Researcher: The surface this binder covers is a patch of helices, strands and loops on a CBS domain-containing protein from Oscillospiraceae, with charged side chains lying among hydrophobic ones. The binder is a nanobody of 118 residues.

The target sequence is: MKVRDIMTNPAISVTGEDTVCEAARVMQAHNIGALPVVSEKNTVDGIVTDRDIVLRTVSRGKDACEMKVKDIMTTEVEKITPDTDIKDAVKRLGTDKIRRVPVIEKNELVGMLSIGDIATQSGFNAEIAEAICEISK

The starting binder is: QVQLVESGGGLVQAGGSLRLSCAASRSVLRLYDVGWYRQAPGKQRELVADINNNGNTYYADSVKGRFTIARDNAKNTAYLQMNSLKPEDTAVYYCNADNMLADNGLLWGQGTQVTVSS

A model of the two together, with the target as the first chain:
């Protein structure tokens, strides 16, 4: 089973030129806490999270509608391919202590993989339990 | 386990300068946002400055223009240059590193004392 078989697709995304409050509205509309940030060519520039919004705008008294996503996003991110085996992907999430990762093909965003996406599949319970343990350490 | 070690604190006269360093025990600092916090006796810990994994910086109003945060990912180290020090800057200074994509990615150093005499 490959990442492409279970990844969230199409990925909901924003651009670095979007305002932070636009990103927050997308998060609210889709009930998600993290968004891949893409270029006009659909290449991944980074990830922005609801924690970034709290810690980089709201807590600092800044106007999120005047700030850009590129100003607060995380740019050094781990990436994975749709051809990656699911067991390897789960292990990588645990090792990197992350719950989600953008899926890239030919430098373009094609999806997002989360530990929750894998958890809805039978046959990976041991791998998921190990990954959650590593994330929580 | 990644550990953070602060150095560069000490006693300095008002108007002087110090440079704090925060070194990570493994070559992973590039994945982290790095911040400097301080805590004076009887006060709550407060954010002084931080530098995101993307290189963007933030400064508290009380230190803006006097302090400069920088990172050197190749040396796995972040720095806080503190100029024009005032007695009210006296505190224990802590660095932290935070991987915003990880559930449990927040790391703290043990702190270094900065004392500014009048």
């Amino acid at each position: 089973m490959k990442v492409r078989d279970i990844m969230t697709n199409p990925a909901i995304s924003v651009t670095g030129e979007d305002t932070v409050c636009e990103a927050a509205r997308v998060m609210q509309a889709h009930n998600i806490g993290a968004l891949p940030v893409v270029s006009e060519k659909n290449t991944v520039d980074g990830i922005v999270t609801d924690r970034d919004i709290v810690l980089r705008t709201v807590s600092r008294g800044k106007d999120a509608c005047e700030m850009k996503v590129k100003d607060i996003m995380t740019t050094e991110v781990e990436k994975i391919t749709p051809d990656t085996d699911i067991k390897d992907a789960v292990k990588r999430l645990g090792t990197d202590k992350i719950r989600r990762v953008p899926v890239i093909e030919k430098n373009e965003l094609v999806g997002m993989l989360s530990i929750g996406d894998i958890a809805t599949q039978s046959g990976f319970n041991a791998e998921i339990a190990e990954a959650i343990c590593e994330i929580s350490k | 386990q990644v550990q953070l070690v602060e150095s560069g604190g000490g006693l300095v006269q008002a108007g002087g300068s110090l440079r704090l360093s925060c070194a990570a025990s493994r070559s992973v600092l590039r994945l982290y946002d790095v911040g400097w916090y301080r805590q004076a006796p009887g006060k709550q810990r407060e954010l002084v400055a931080d530098i995101n994994n993307n290189g963007n910086t933030y400064y508290a109003d009380s230190v803006k223009g006097r302090f400069t945060i920088a990172r050197d990912n190749a040396k796995n180290t972040a720095y806080l240059q503190m100029n024009s020090l005032k007695p009210e800057d006296t505190a224990v200074y802590y660095c932290n590193a935070d991987n915003m994509l990880a559930d449990n990615g927040l790391l703290w150093g043990q702190g270094t004392q900065v004392t500014v005499s009048s």

Modeller: All the structures and binding outcomes here are computed, and none is measured. Numbering runs sequentially along each chain, without an antibody scheme. Each candidate is compared with the parent, the best design so far. The first parent is the starting binder, which has no reliable predicted placement on the target.

Researcher: Does N53E/L101V/N104S gain or lose affinity relative to the parent?

Modeller: It is predicted to lose affinity. The binder gains an acid in CDR2 and shorter side chains at two CDR3 positions. Neither design docks convincingly, so contacts cannot explain the loss.

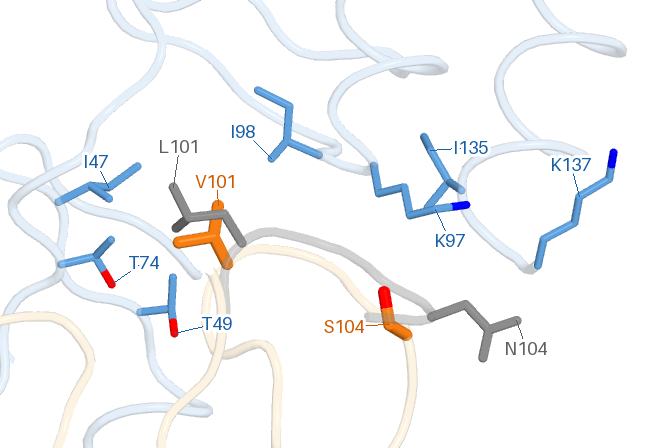
L101V and N104S near target Ile47, Ile98 and Ile135, with old side chains gray, new ones orange and target residues blue. Here and below, any dashes link polar atoms that lie close in one sampled model; only those that persist from model to model count as bonds in the text.

Researcher: Is R30I/D33Y/L101P a weaker or stronger partner?

Modeller: Weaker, the prediction suggests. CDR1 loses two charges, and proline removes a backbone hydrogen-bond donor from CDR3. Any of these could matter, but the placement remains uncertain.

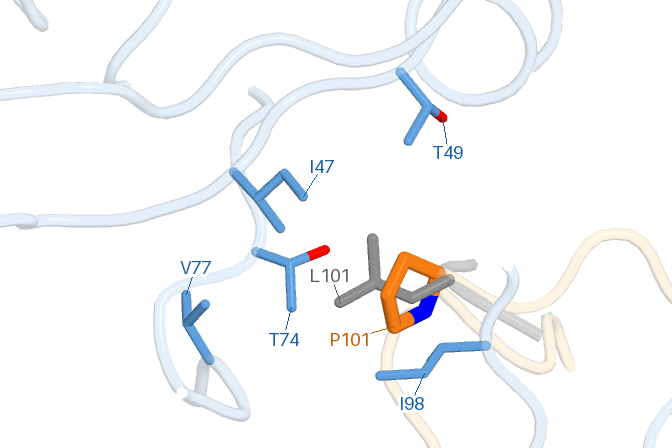
L101P with target Ile47, Thr74 and Ile98.

Researcher: What does D50E/D98Y do to affinity?

Modeller: Predicted affinity decreases. The CDR2 acid grows longer and the CDR3 acid becomes aromatic. With no dependable pose, I cannot say which does the harm.

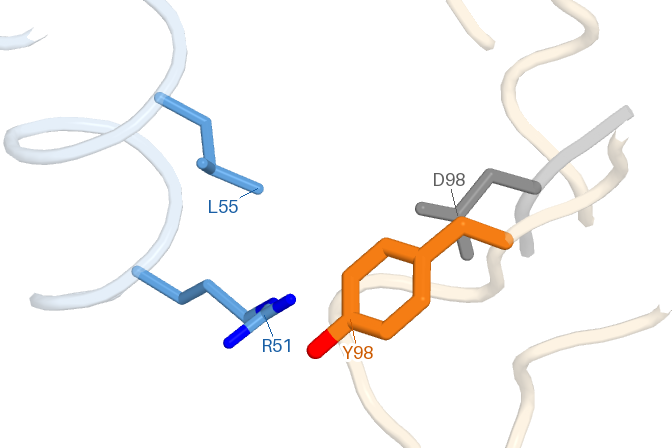
D98Y with target Arg51 and Leu55.

Researcher: Would you call Y58D/N104Y beneficial, detrimental or neutral?

Modeller: Neutral, as modelled, so the parent stays. CDR2 trades a ring for an acid while CDR3 gains a ring. Neither design finds a clear position, so this says little about either site.

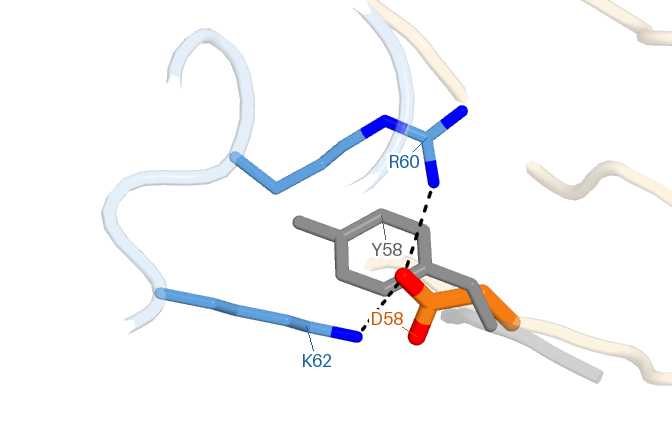
Y58D with target Arg60 and Lys62.

Researcher: Suppose I order Y58W/A102D. Should it bind better or worse?

Modeller: Worse; binding is expected to drop. It enlarges the CDR2 ring and adds a negative charge to CDR3, with no trustworthy interface to show why that hurts.

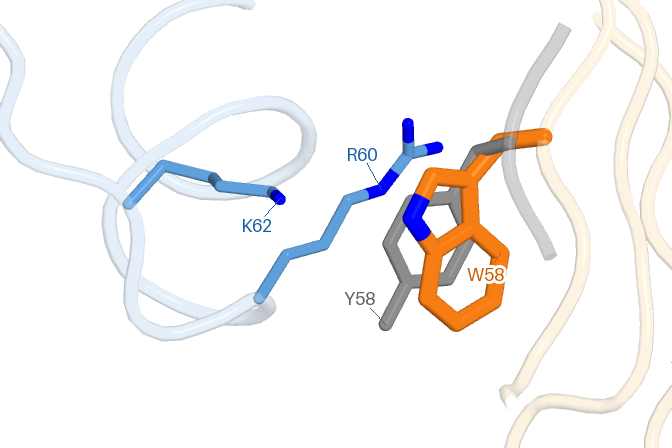
Y58W with target Arg60 and Lys62.

Researcher: Is D33F/A102I favourable or unfavourable for binding?

Modeller: Unfavourable in the prediction. Both changes add hydrophobic bulk, in CDR1 at the cost of an acid and in CDR3 in place of a methyl group. The pose stays unresolved, and so does the cause.

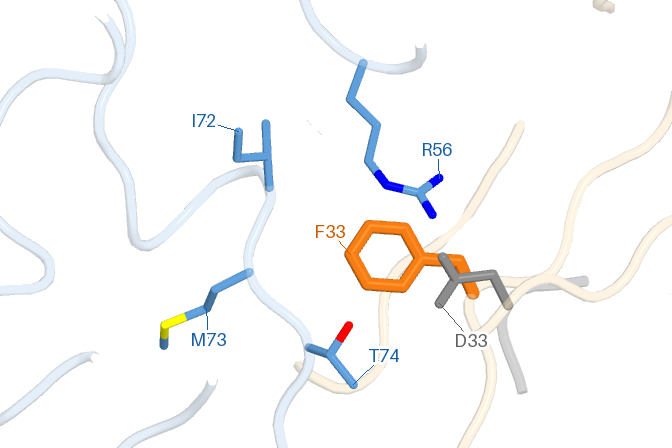
D33F with target Arg56, Met73 and Thr74.

Researcher: Does the binder gain or lose affinity with N52H/Y58R/D103R?

Modeller: It loses predicted affinity. CDR2 takes a histidine and an arginine, and a CDR3 charge is reversed. The extra positive charge might suit this surface poorly, but no firm contacts support that guess.

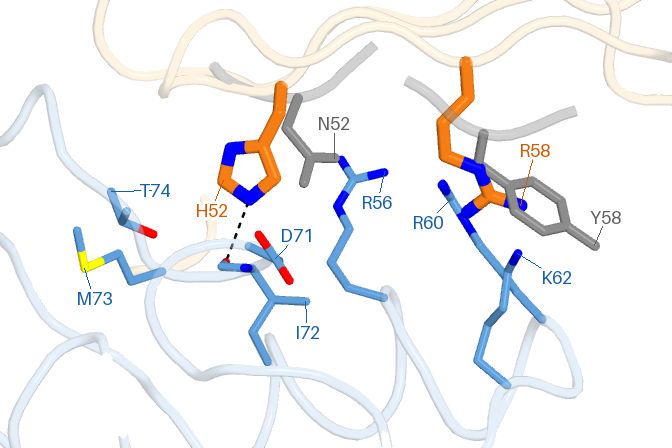
N52H and Y58R with target Arg56, Arg60 and Asp71.

Researcher: Does N54T/D103N make a weaker or stronger partner?

Modeller: Weaker, by the model's account. A CDR2 amide becomes a branched hydroxyl side chain, and CDR3 loses a charge while keeping its shape. The docking is again too uncertain to supply a reason.

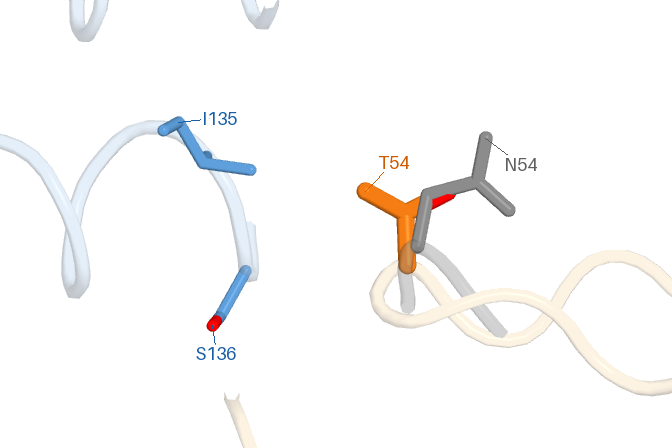
N54T with target Ile135 and Ser136, the old binder laid onto the new pose.

Researcher: How does L31H/M100S affect affinity?

Modeller: Predicted affinity increases, and the binder now has a credible pose. His31, in CDR1, lies against target Glu76 and Glu78 and hydrogen-bonds to the latter. Ser100, in CDR3, hydrogen-bonds to target Thr49 and Asp52 and rests against Arg51.

These polar surroundings plausibly suit an imidazole and a small hydroxyl better than the hydrophobic leucine and methionine, though the credit cannot be divided. Both changes carry forward into the new parent.

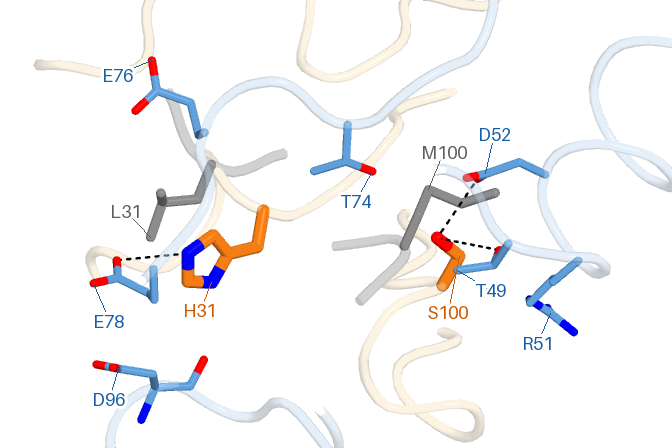
M100S and L31H with target Thr49, Arg51, Asp52, Glu76 and Glu78.

Researcher: Which label fits N54S/L101I/L106I: beneficial, detrimental or neutral?

Modeller: Detrimental, according to the prediction, and the pose becomes unreliable. In the parent's CDR2, Asn54 hydrogen-bonds to the backbone of target Lys70 and Met73 and touches Thr75. In CDR3, Leu101 nestles against target Ile47 and Ile98 and pairs backbone to backbone with Arg99, while Leu106 only grazes Arg51.

Serine may be too short for those bonds, and isoleucine, which branches nearer the backbone, may fit less well than Leu101.

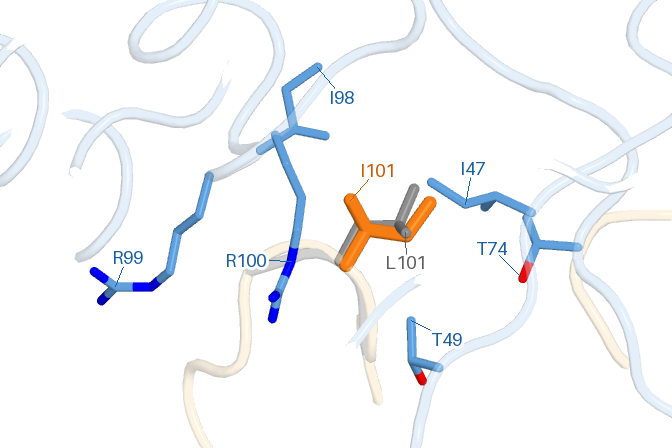
L101I with target Ile47, Ile98 and Arg99.

Researcher: If I order N54D/N56H/L106I, should I expect better or worse binding?

Modeller: Much worse; computed binding drops sharply and the placement is lost. The parent's CDR2 asparagines bond to the target backbone, Asn54 at Lys70 and Met73, and Asn56 at Asp71. Aspartate cannot donate a hydrogen bond to a carbonyl, and histidine has a different reach, so this anchor probably suffers. The slight contact of binder Leu106 seems a less likely cause.

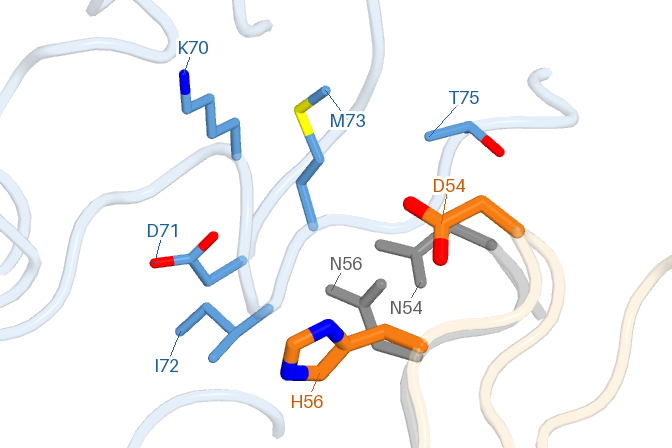
N54D and N56H with target Lys70, Asp71 and Met73.

Researcher: Is R26L/V28W favourable or unfavourable?

Modeller: It is predicted to be favourable, though the contacts do not explain why. Both sites are in CDR1. Position 26 makes no lasting contact as either residue, and Trp28 gives up the contact Val28 has with target Lys97. Binder His31 also stops packing against target Glu78. An effect on loop shape is conceivable. Both changes join the parent.

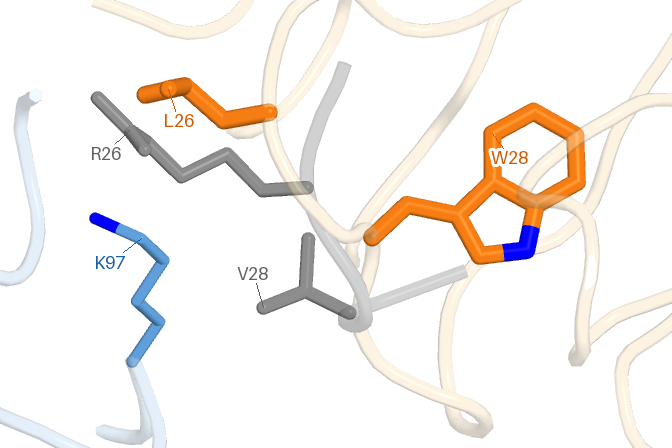
R26L and V28W with target Lys97.

Researcher: Does Y58R/S100P/L101I gain or lose affinity?

Modeller: It loses a great deal of predicted affinity and no longer docks reliably. The parent's Tyr58, in CDR2, lies against target Arg60, where an arginine would bring like charges together. Proline lacks the hydroxyl that Ser100 offers target Asp52, and it constrains the backbone. Next door, isoleucine may disturb the fit of binder Leu101 against target Ile47, Thr74 and Ile98. Any of these could contribute.

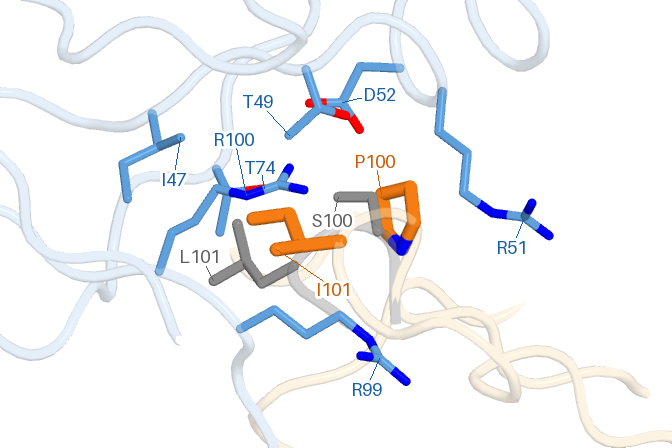
L101I and S100P with target Ile47, Asp52 and Arg99, the variant laid onto the earlier design's pose.

Researcher: Is R30Y/N52L/N99S a weaker or stronger partner?

Modeller: Much stronger, it appears from the model. In CDR1, Arg30 touches only target Glu76, whereas Tyr30 spreads over Glu76, Val77 and Glu78 and hydrogen-bonds to the Glu78 backbone. In CDR2, Asn52 just brushes target Arg56 and Asp71, while Leu52 settles against Arg56. In CDR3, Ser99 gives up Asn99's bond to the target Lys97 backbone and only skims Arg51.

Binder Asp98 trades packing on target Arg51 for a salt bridge with Arg56, and Ser100 adds packing on Thr49 and a backbone hydrogen bond to Arg100. Binder Asn54 and Asp103 lose their packing on target Thr75 and Arg99, respectively. Broader packing and a reseated CDR3 may together explain the gain. The parent takes all three changes.

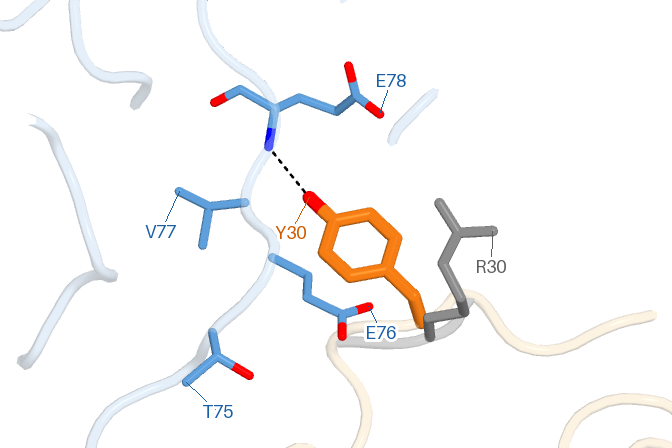
R30Y with target Glu76, Val77 and Glu78.

Researcher: What is the effect of L101Y/A102I on affinity?

Modeller: Predicted affinity falls steeply. In CDR3, Tyr101 keeps target Ile47 and Ile98 and exchanges Thr74 for Val77, but its backbone pairing with Arg99 gives way to a bond to the Arg100 backbone. Ile102 touches target Lys97 and loses Ala102's backbone bond to Arg99.

Binder Asn53 and Asp103 gain contacts, but Leu29 leaves target Lys97, and Tyr30 loses Val77 and its Glu78 bond. The added bulk seems to shift CDR3 and unsettle CDR1.

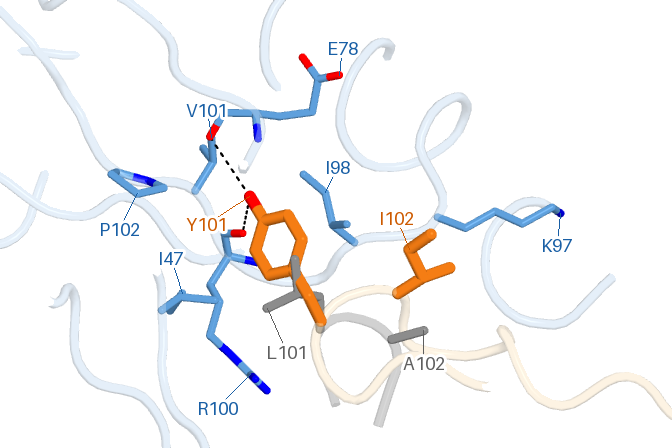
L101Y and A102I with target Ile47, Lys97, Ile98 and Arg100.

Researcher: Is Y32N/Y58L beneficial, detrimental or neutral?

Modeller: Strongly detrimental, as computed, with no dependable pose left. The parent's Tyr32, in CDR1, hardly reaches target Lys97, though it could be supporting the binder's own loops. Tyr58 lies against target Arg60, and leucine lacks the aromatic face that often suits arginine. Either loss might be responsible.

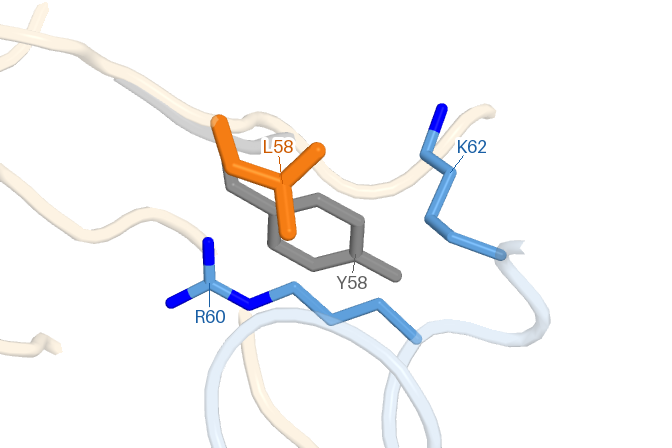
Y58L with target Arg60 and Lys62.

Researcher: I am considering ordering Y30K/S99T. Is it likely to bind better or worse?

Modeller: Far worse, the model predicts. Lys30 forms a salt bridge with target Glu78 but gives up the tyrosine's broad packing and backbone bond. Thr99 loses serine's faint touch on target Arg51.

Binder Val2, His31 and Asn53 pick up contacts, yet Leu29 leaves target Lys97, His31 loses its bond to the Asp96 backbone, and Asp98 loses its bridge to Arg56. The new charge pair apparently cannot compensate.

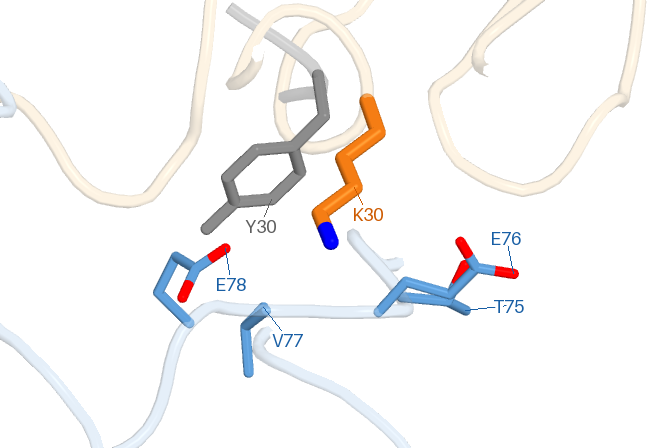
Y30K with target Glu76, Val77 and Glu78.

Researcher: Is Y30R/S100M favourable or unfavourable for binding?

Modeller: Very unfavourable in the prediction. Both positions return to their starting residues. Arg30 bridges to target Glu76 in place of the tyrosine's wider contacts. Met100 leans on target Arg51 and Asp52, losing serine's packing on Thr49 and its bonds to Asp52, Thr74 and Arg100.

Binder Asp103 gains target Arg99, but Leu29 loses Lys97, and His31 loses Asp96 and Ile98. Methionine is probably too large and nonpolar here, although the loss of tyrosine may matter as much.

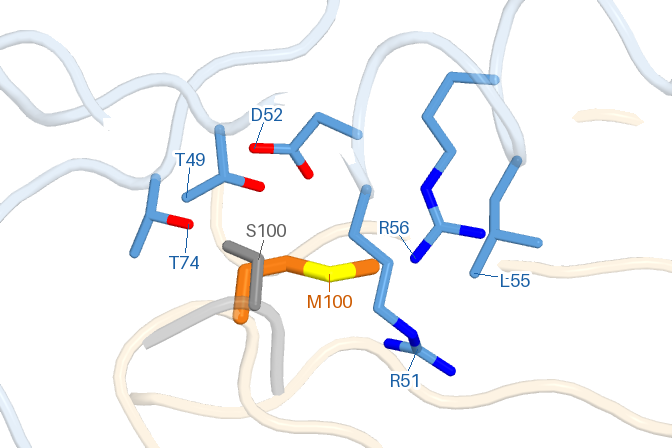
S100M with target Thr49, Arg51, Asp52 and Thr74.

Researcher: Which design comes out best overall?

Modeller: The one carrying R26L/V28W/R30Y/L31H/N52L/N99S/M100S. It is predicted to bind far better than the start, and its modelled interface is well defined.

Its sequence is: QVQLVESGGGLVQAGGSLRLSCAASLSWLYHYDVGWYRQAPGKQRELVADILNNGNTYYADSVKGRFTIARDNAKNTAYLQMNSLKPEDTAVYYCNADSSLADNGLLWGQGTQVTVSS

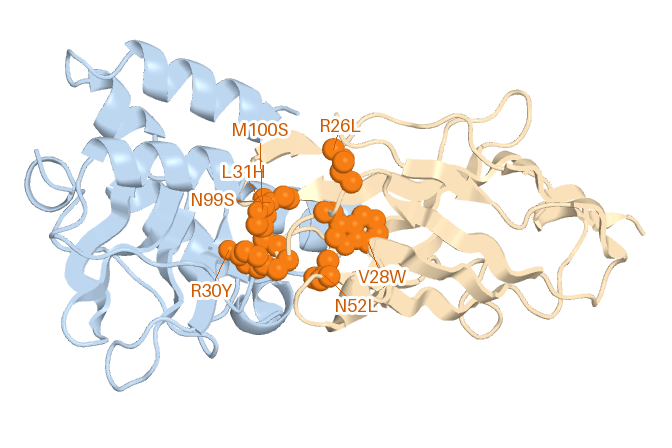
The whole final complex, with the target pale blue, the binder pale orange and side chains that differ from the start as orange spheres.

Researcher: So what does this target want from a binder?

Modeller: The predictions favour acids facing its arginines. Binder Asp33 bridges to target Arg56, despite sitting near the like charge of Asp52. Binder Asp50 bridges to Arg56 and Arg60, Asp98 to Arg51 and Arg56, and Asp103 to Arg51. Binder Leu52 and Tyr58 add packing against Arg56 and Arg60, respectively.

They also favour hydrogen bonds to exposed target backbone. Binder Asn53, Asn54 and Asn56 supply these between target Lys70 and Thr75, and Asn104 reaches Ile135. At binder positions 100 to 102, the preferred pattern is a small hydroxyl beside target Asp52, a leucine against Ile47 and Ile98, and a small residue whose backbone bonds to Arg99. In CDR1, it is a tyrosine at 30 across target Glu76 to Glu78, with Leu29 and His31 against Asp96 and Lys97.

The predictions argue against a basic residue at binder position 30, proline or methionine at 100, added bulk at 101 and 102, and replacing Asn54 or Leu101. Every candidate combines several changes, so each preference for a single position remains an inference.